User: My target is a MarR family winged helix-turn-helix transcriptional regulator from Actinomycetes: MLCRLLQQSFDAFDEAAAARLGVNRTDLRALDVVLGAGPVTAGELTAALRLSPAATTTVIDRLERSGLVARTRDSTNRRRVLVEATTAARAAEREIYRPVGEAGLHALARYDRAQLEAILDFLTTARRLQQEHAERVAAGPLLIP

My starting minibinder is: MTEEEKEDKKYGLRKQQKIMKSWLRGMKEEKAEDEEDKELYERAIDEVDLIYDDLYELVDKAP

Predicted structure:
């Protein structure tokens, strides 16, 4: 229950971010690659997104029309076109994501060392137990004929 | 799942991972008072990476 609600909250935030930018989820995915990697070719973006080249071109066109990316020429190879995030895209990213980063920092800062150690131990233990028992279950016989 | 659907799910997971790590790094910079505190935050960041690596593997193996 709680883990599912947490996942849903992250998904809802991504949906709202896409809406604020006027883009769909695939566009947001592409924009995040460009923001994180810096200037990239359409081929590099195609590989990162696992899309077809035609679909990638469509995404780049939409992002360019929205003012979120621009095509520029590579200064070291003028025949090569790079896709780069605009100043507007970087500003929008900061506006959307910076407040949640700051809020999370403030909300989580209340934990002292002992509490953080307990949380880390819980996560480590839970992960280990799930791995071990997943292996046991996978190795076992079919239970429902 | 198609390869595109798998990449889309991993994208959501990468966003979660990035946010959680950014919180831990911020706490390390603002609250760590000694090397023991810094090590605690670094161990937490590593554990987040391990958890999400397991999740990526599960997504890749999904039918």

Where does it sit?

Model: Its two helices lie across a mostly helical site, running from the target's charged Arg25, Arg29 and Asp32, past Phe10 and a leucine-rich stretch, to Arg113 and Arg127. All structures and binding effects here are computed predictions, not laboratory measurements.

User: Binder Tyr11 touches target Arg25, Leu28 and Arg29 and hydrogen-bonds to Asp32, while Glu30 meets target Leu105. If I introduce Tyr11 to Trp and Glu30 to Leu, does binding go down?

Model: No, predicted binding goes up, and this becomes the working design. Trp11 keeps those contacts and adds target Asp14, while Leu30 stays against Leu105. A broader ring and a better hydrophobic match may both help.

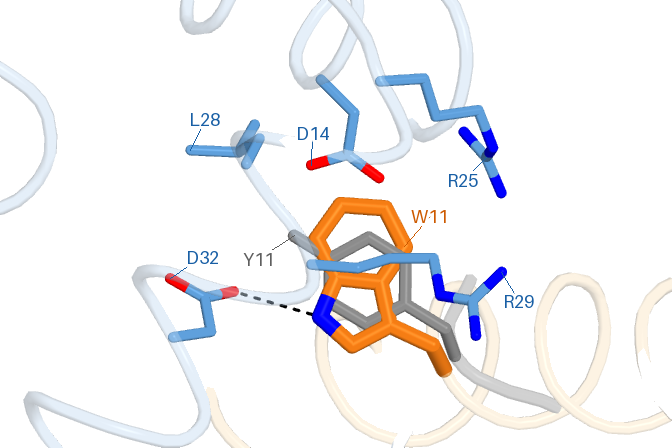
Tyr11 to Trp, old side chain gray and new orange, with target Asp14, Arg25, Leu28, Arg29 and Asp32 in blue. These views use one predicted model apiece and draw its polar contacts as dashes; the text counts only contacts that most of the models share.

User: Binder Asp54 forms a salt bridge with target Arg127. What affinity change is expected for Asp54 to Trp together with the reversal Trp11 to Tyr?

Model: None to speak of, so the working design stays. Tyr11 loses target Asp14, and Trp54 trades the bridge for target Gln130, Gln131 and Ala134. The effects may be small or may cancel.

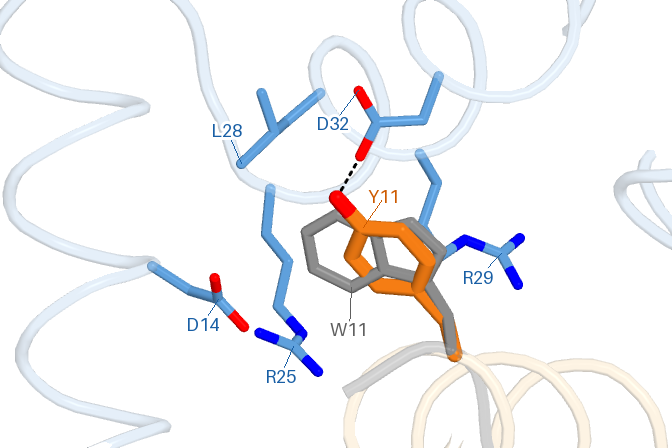
Trp11 to Tyr among target Asp14, Arg25, Leu28, Arg29 and Asp32.

User: Binder Glu42 has no steady partner on the target. Does Glu42 to Asp make a better or worse binder?

Model: Neither; it is predicted to stay comparable and is not kept. Asp42 also makes no lasting contact, which probably explains why shortening this acid matters little.

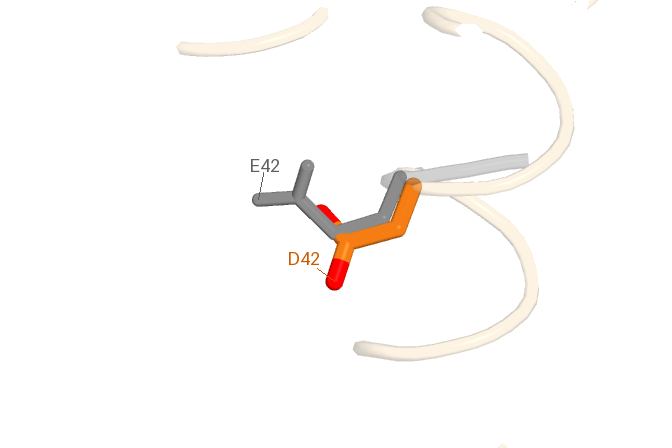
Glu42 to Asp, with no target residue near enough to draw.

User: Binder Gln16 touches target Phe10, and Lys31 hydrogen-bonds to the target backbone at Ala109 and Tyr111. How would Gln16 to Trp and Lys31 to Tyr change the interaction?

Model: They are predicted to weaken it. Trp16 adds target Phe13, Asp14 and Val100, but Tyr31 loses the backbone bonds, and binder Asp8 loses its bridge to target Arg25. Those losses may outweigh the extra packing.

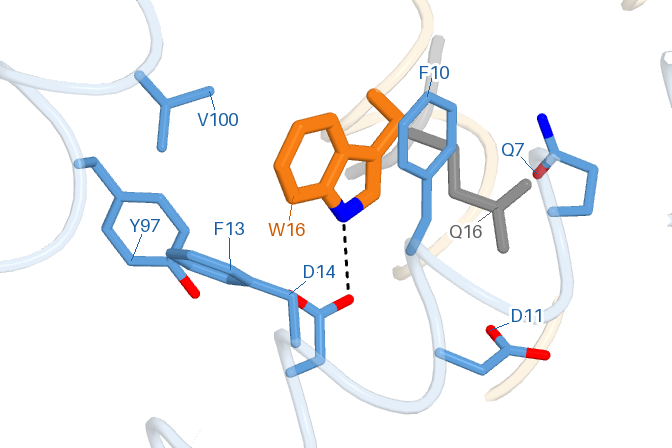
Gln16 to Trp near target Phe10, Phe13, Asp14 and Val100.

User: Binder Asp34 pairs with target Arg113, and Glu47 with target Arg127 while touching Leu120, Leu123 and Thr124. With Asp34 to Trp and Glu47 to Asn, does binding go down?

Model: Yes, predicted binding drops sharply, and the candidate cannot be placed reliably on the target. Removing acids that face arginines is a possible cause.

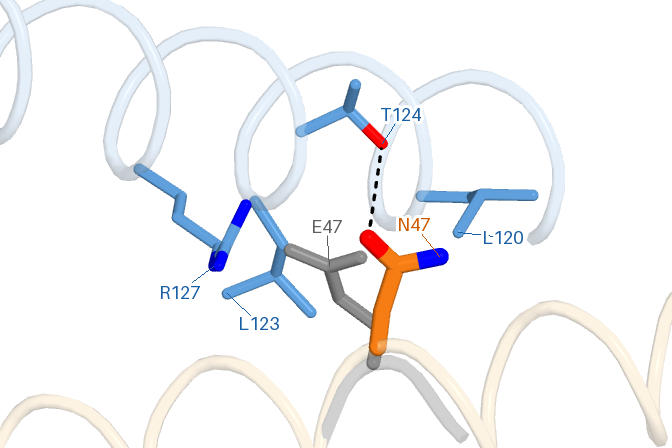
Glu47 to Asn beside target Leu120, Leu123, Thr124 and Arg127.

User: Binder Asp8 bridges to target Arg25 and Arg29, which Trp11 also lies against. What affinity change is expected for Asp8 to Tyr with Trp11 to Asp?

Model: A large decrease, with no dependable bound arrangement. Losing both the charge pairing and the large ring plausibly undermines this end of the interface.

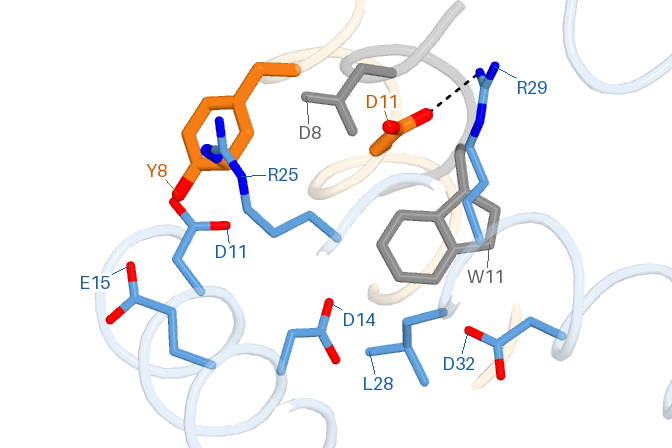
Trp11 to Asp and Asp8 to Tyr near target Arg25, Leu28, Arg29 and Asp32.

User: Binder Ala44 only grazes target Leu120. Is the binder better or worse with Ala44 to Leu?

Model: Better, by prediction, and the working design takes it. Leu44 nestles against target Leu116 and Leu120. This lone replacement probably fills hydrophobic space that alanine's methyl group leaves open.

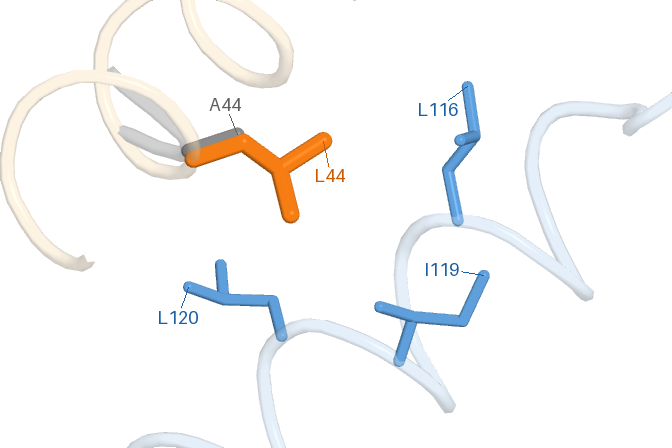
Ala44 to Leu beside target Leu116, Ile119 and Leu120.

User: Binder Lys31 meets target Ala109, Leu40 meets target Arg113, Leu116 and Glu117, and Ile51 meets target Leu123 and Arg127. How would Lys31 to Gly, Leu40 to Phe, Ile51 to Glu and Leu44 to Lys affect the interaction?

Model: They would greatly weaken it in the prediction, leaving no trustworthy pose. Placing charges against target leucines may be costly, and glycine can destabilize a helix, but no single replacement can be blamed.

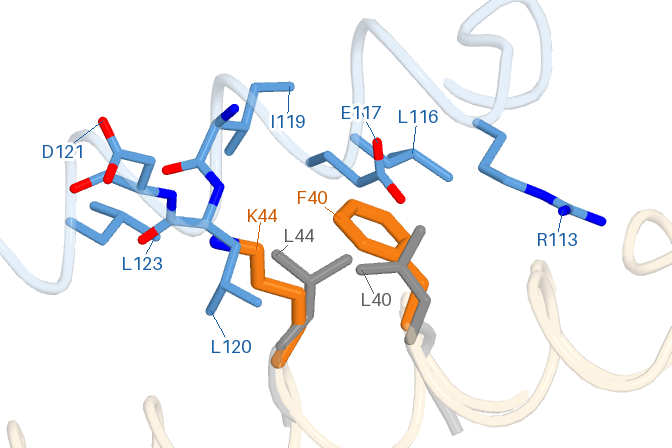
Leu40 to Phe and Leu44 to Lys, overlaid on the earlier design's pose, near target Arg113, Leu116, Glu117 and Leu120.

User: Binder Lys15 touches target Asp14, bridges to Asp32 and hydrogen-bonds to Tyr97. If I combine Lys15 to Ala with Ile51 to Asp, beside target Leu123, does binding fall?

Model: Yes, predicted binding falls steeply. Ala15 touches target Phe10 and Asp14 but gives up Asp32 and Tyr97, and Asp51 has no steady contact. Binder Lys18 picks up Asp32 and Tyr97, apparently without making up for the combined losses.

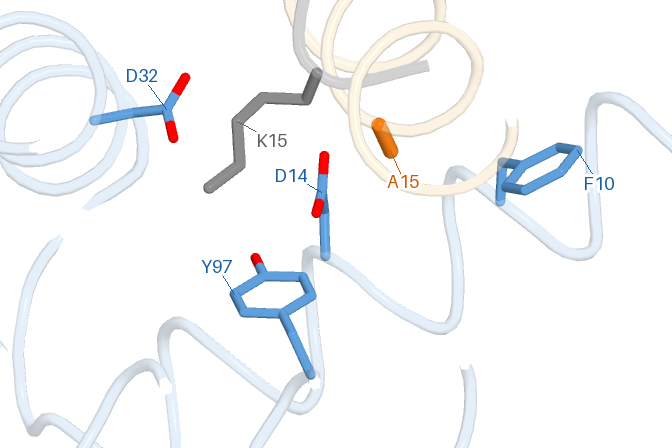
Lys15 to Ala among target Phe10, Asp14, Asp32 and Tyr97.

User: Binder Met20 just brushes target Phe10, while Glu47 still pairs with target Arg127. What is the expected affinity change for Met20 to Tyr with Glu47 to Gln?

Model: An increase, and both join the working design. Tyr20 rests against Phe10, while Gln47 loses the salt bridge but keeps a hydrogen bond to target Thr124. Aromatic packing may supply the gain, though this candidate does not isolate it.

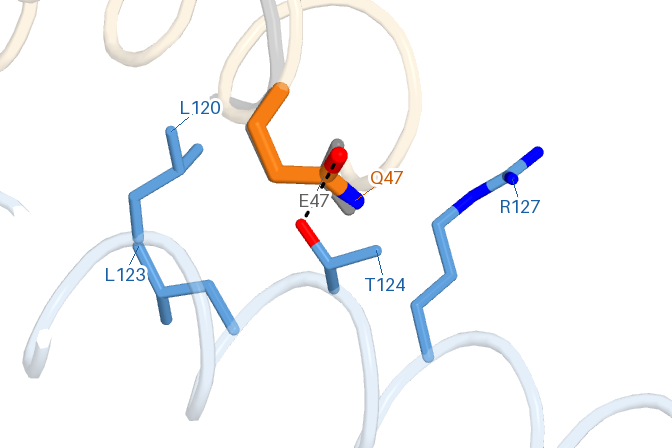
Glu47 to Gln beside target Leu120, Leu123, Thr124 and Arg127.

User: Binder Leu40 sits against target Arg113, Leu116 and Glu117. Does Leu40 to Tyr alone give a better or worse binder?

Model: A far worse one, as modelled. Tyr40 hydrogen-bonds to the Arg113 backbone but leaves Leu116, and binder Asp34 and Glu36 lose their bridges to Arg113. The ring seems to fit poorly, disturbing the neighboring charge pairs.

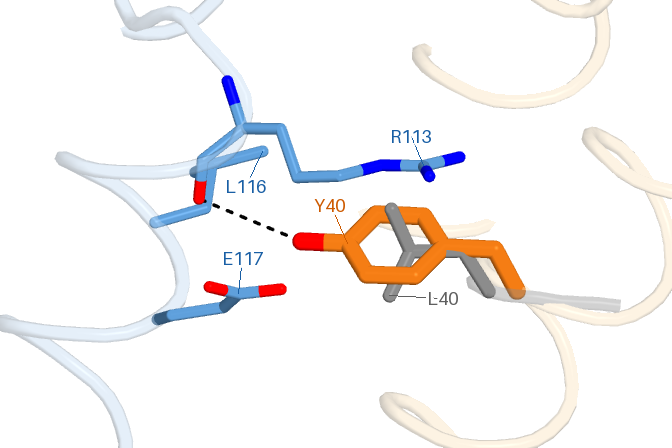
Leu40 to Tyr, with the old binder overlaid on the new pose, near target Arg113, Leu116 and Glu117.

User: Binder Glu7 touches target Arg50, Asp34 pairs with target Arg113, Gln47 bonds to target Thr124, and Ile51 meets target Leu123 and Arg127. What would Glu7 to Asp, Asp34 to Leu, Gln47 to Leu and Ile51 to Trp do to the interaction?

Model: They are expected to weaken it greatly. Asp7 gains a bridge to Arg50 and Trp51 adds target Ala126, but Leu34 hardly reaches Arg113 and Leu47 cannot keep the hydrogen bond. The lost polar pairings may matter more than the gains.

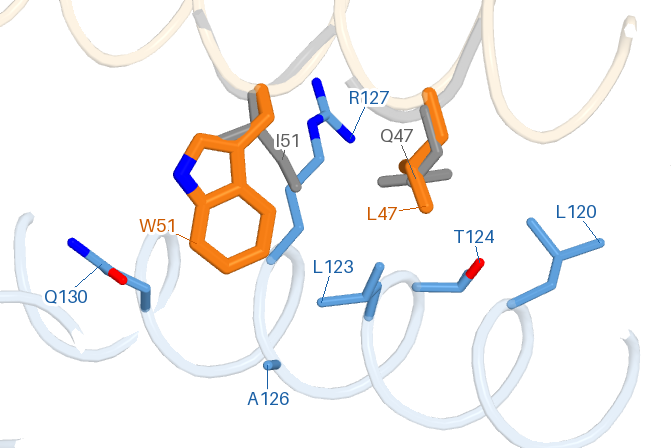
Gln47 to Leu and Ile51 to Trp near target Leu123, Thr124, Ala126 and Arg127.

User: Binder Ile19 touches target Phe10 and Val100, while binder Glu33, Glu39 and Leu55 lack steady target contacts. With Ile19 to Met, Glu33 to Lys, Glu39 to Lys and Leu55 to Phe, does binding go down?

Model: No, predicted binding rises, and all four enter the working design. Met19 keeps the same partners, Phe55 skims target Gln7, and neither lysine engages the target. Binder Trp23 gains a hydrogen bond to target Gly101, while Lys15 loses its bridge to target Asp32. These contacts do not clearly explain the gain.

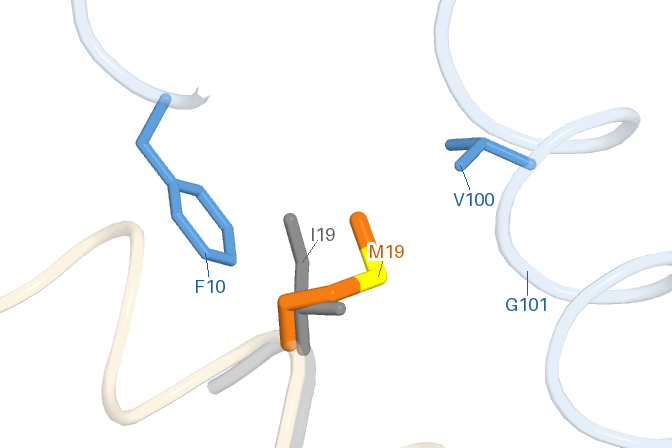
Ile19 to Met beside target Phe10, Val100 and Gly101.

User: Binder Leu13 grazes target Gln7, Gln16 meets target Phe10, Asp34 pairs with target Arg113, and Leu44 contacts target Leu116, Ile119 and Leu120. What affinity change is expected from Leu13 to Phe, Gln16 to Tyr, Asp34 to Leu and Leu44 to Ile?

Model: A large decrease, with no reliable placement. Every candidate replacing Asp34 so far fares badly, suggesting its bridge matters, but each carries other replacements. Here, isoleucine's different branching could also contribute.

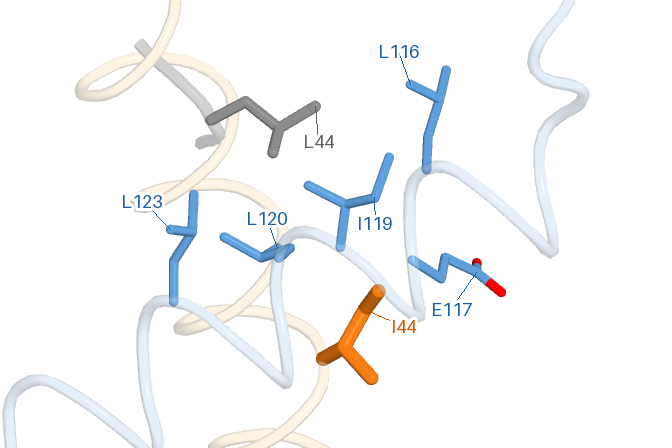
Leu44 to Ile, overlaid on the earlier design's pose, near target Leu116, Ile119 and Leu120.

User: Binder Trp23 lies on target Gly101, Gly104 and Leu108 and hydrogen-bonds to the backbone of Val100 and Gly101. Is the binder better or worse with Trp23 to Gln?

Model: Much worse, by prediction. Gln23 still touches Gly104 and Leu108 but loses the backbone bonds. Glycines leave the target helix exposed, probably suiting a broad, flat ring that can also donate a hydrogen bond.

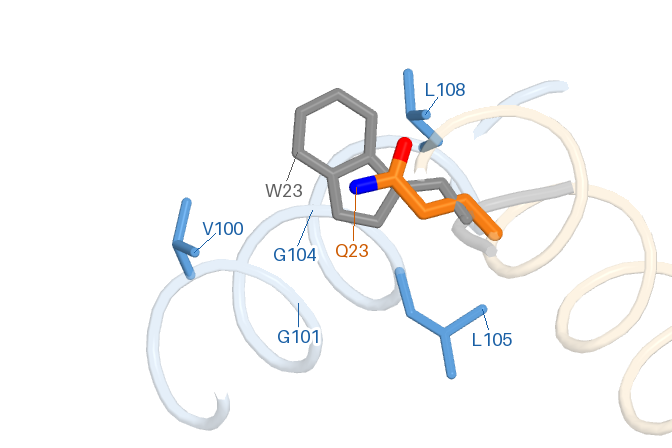
Trp23 to Gln near target Val100, Gly101, Gly104 and Leu108.

User: Binder Trp11 contacts target Asp14, Arg25, Leu28, Arg29 and Asp32. How would Trp11 to Gln change the interaction?

Model: It is predicted to weaken it. Gln11 retains only Arg29, now bonding to its backbone. Tryptophan and tyrosine both span this patch and bond to Asp32, so it appears to prefer an aromatic hydrogen-bond donor.

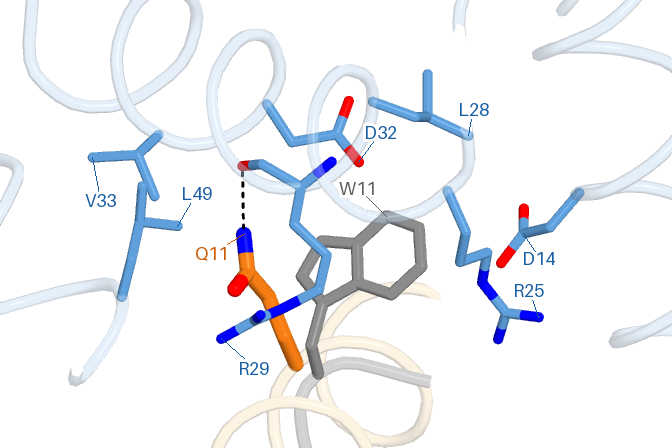
Trp11 to Gln among target Asp14, Arg25, Leu28, Arg29 and Asp32.

User: Which design is best overall?

Model: The working design carrying Trp11, Met19, Tyr20, Leu30, Lys33, Lys39, Leu44, Gln47 and Phe55. It is predicted to bind far better than the start, with a confidently modelled interface: MTEEEKEDKKWGLRKQQKMYKSWLRGMKELKAKDEEDKKLYERLIDQVDLIYDDFYELVDKAP

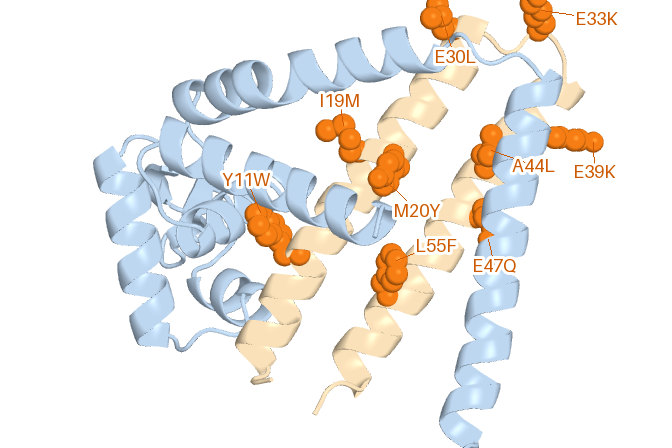
The final complex, target pale blue and binder pale orange, with side chains changed from the start as orange spheres.

User: What does this target want from a binder?

Model: The predictions most clearly favor tryptophan at binder position 23 against the target's glycines, an aromatic donor at 11 near target Asp32, and leucines at 40 and 44 against target Leu116 and its neighbors.

Less certainly, since the evidence comes from combined replacements, they favor acids at binder positions 8 and 34 facing target arginines, lysine at 15 near target Asp14, and a hydrogen-bonding group at 47. Nonpolar or aromatic side chains likewise seem to suit 19, 20, 30 and 51.

They argue against glutamine at 11 or 23 and tyrosine at 40, and more tentatively against charges at 44 or 51, where the target presents leucines.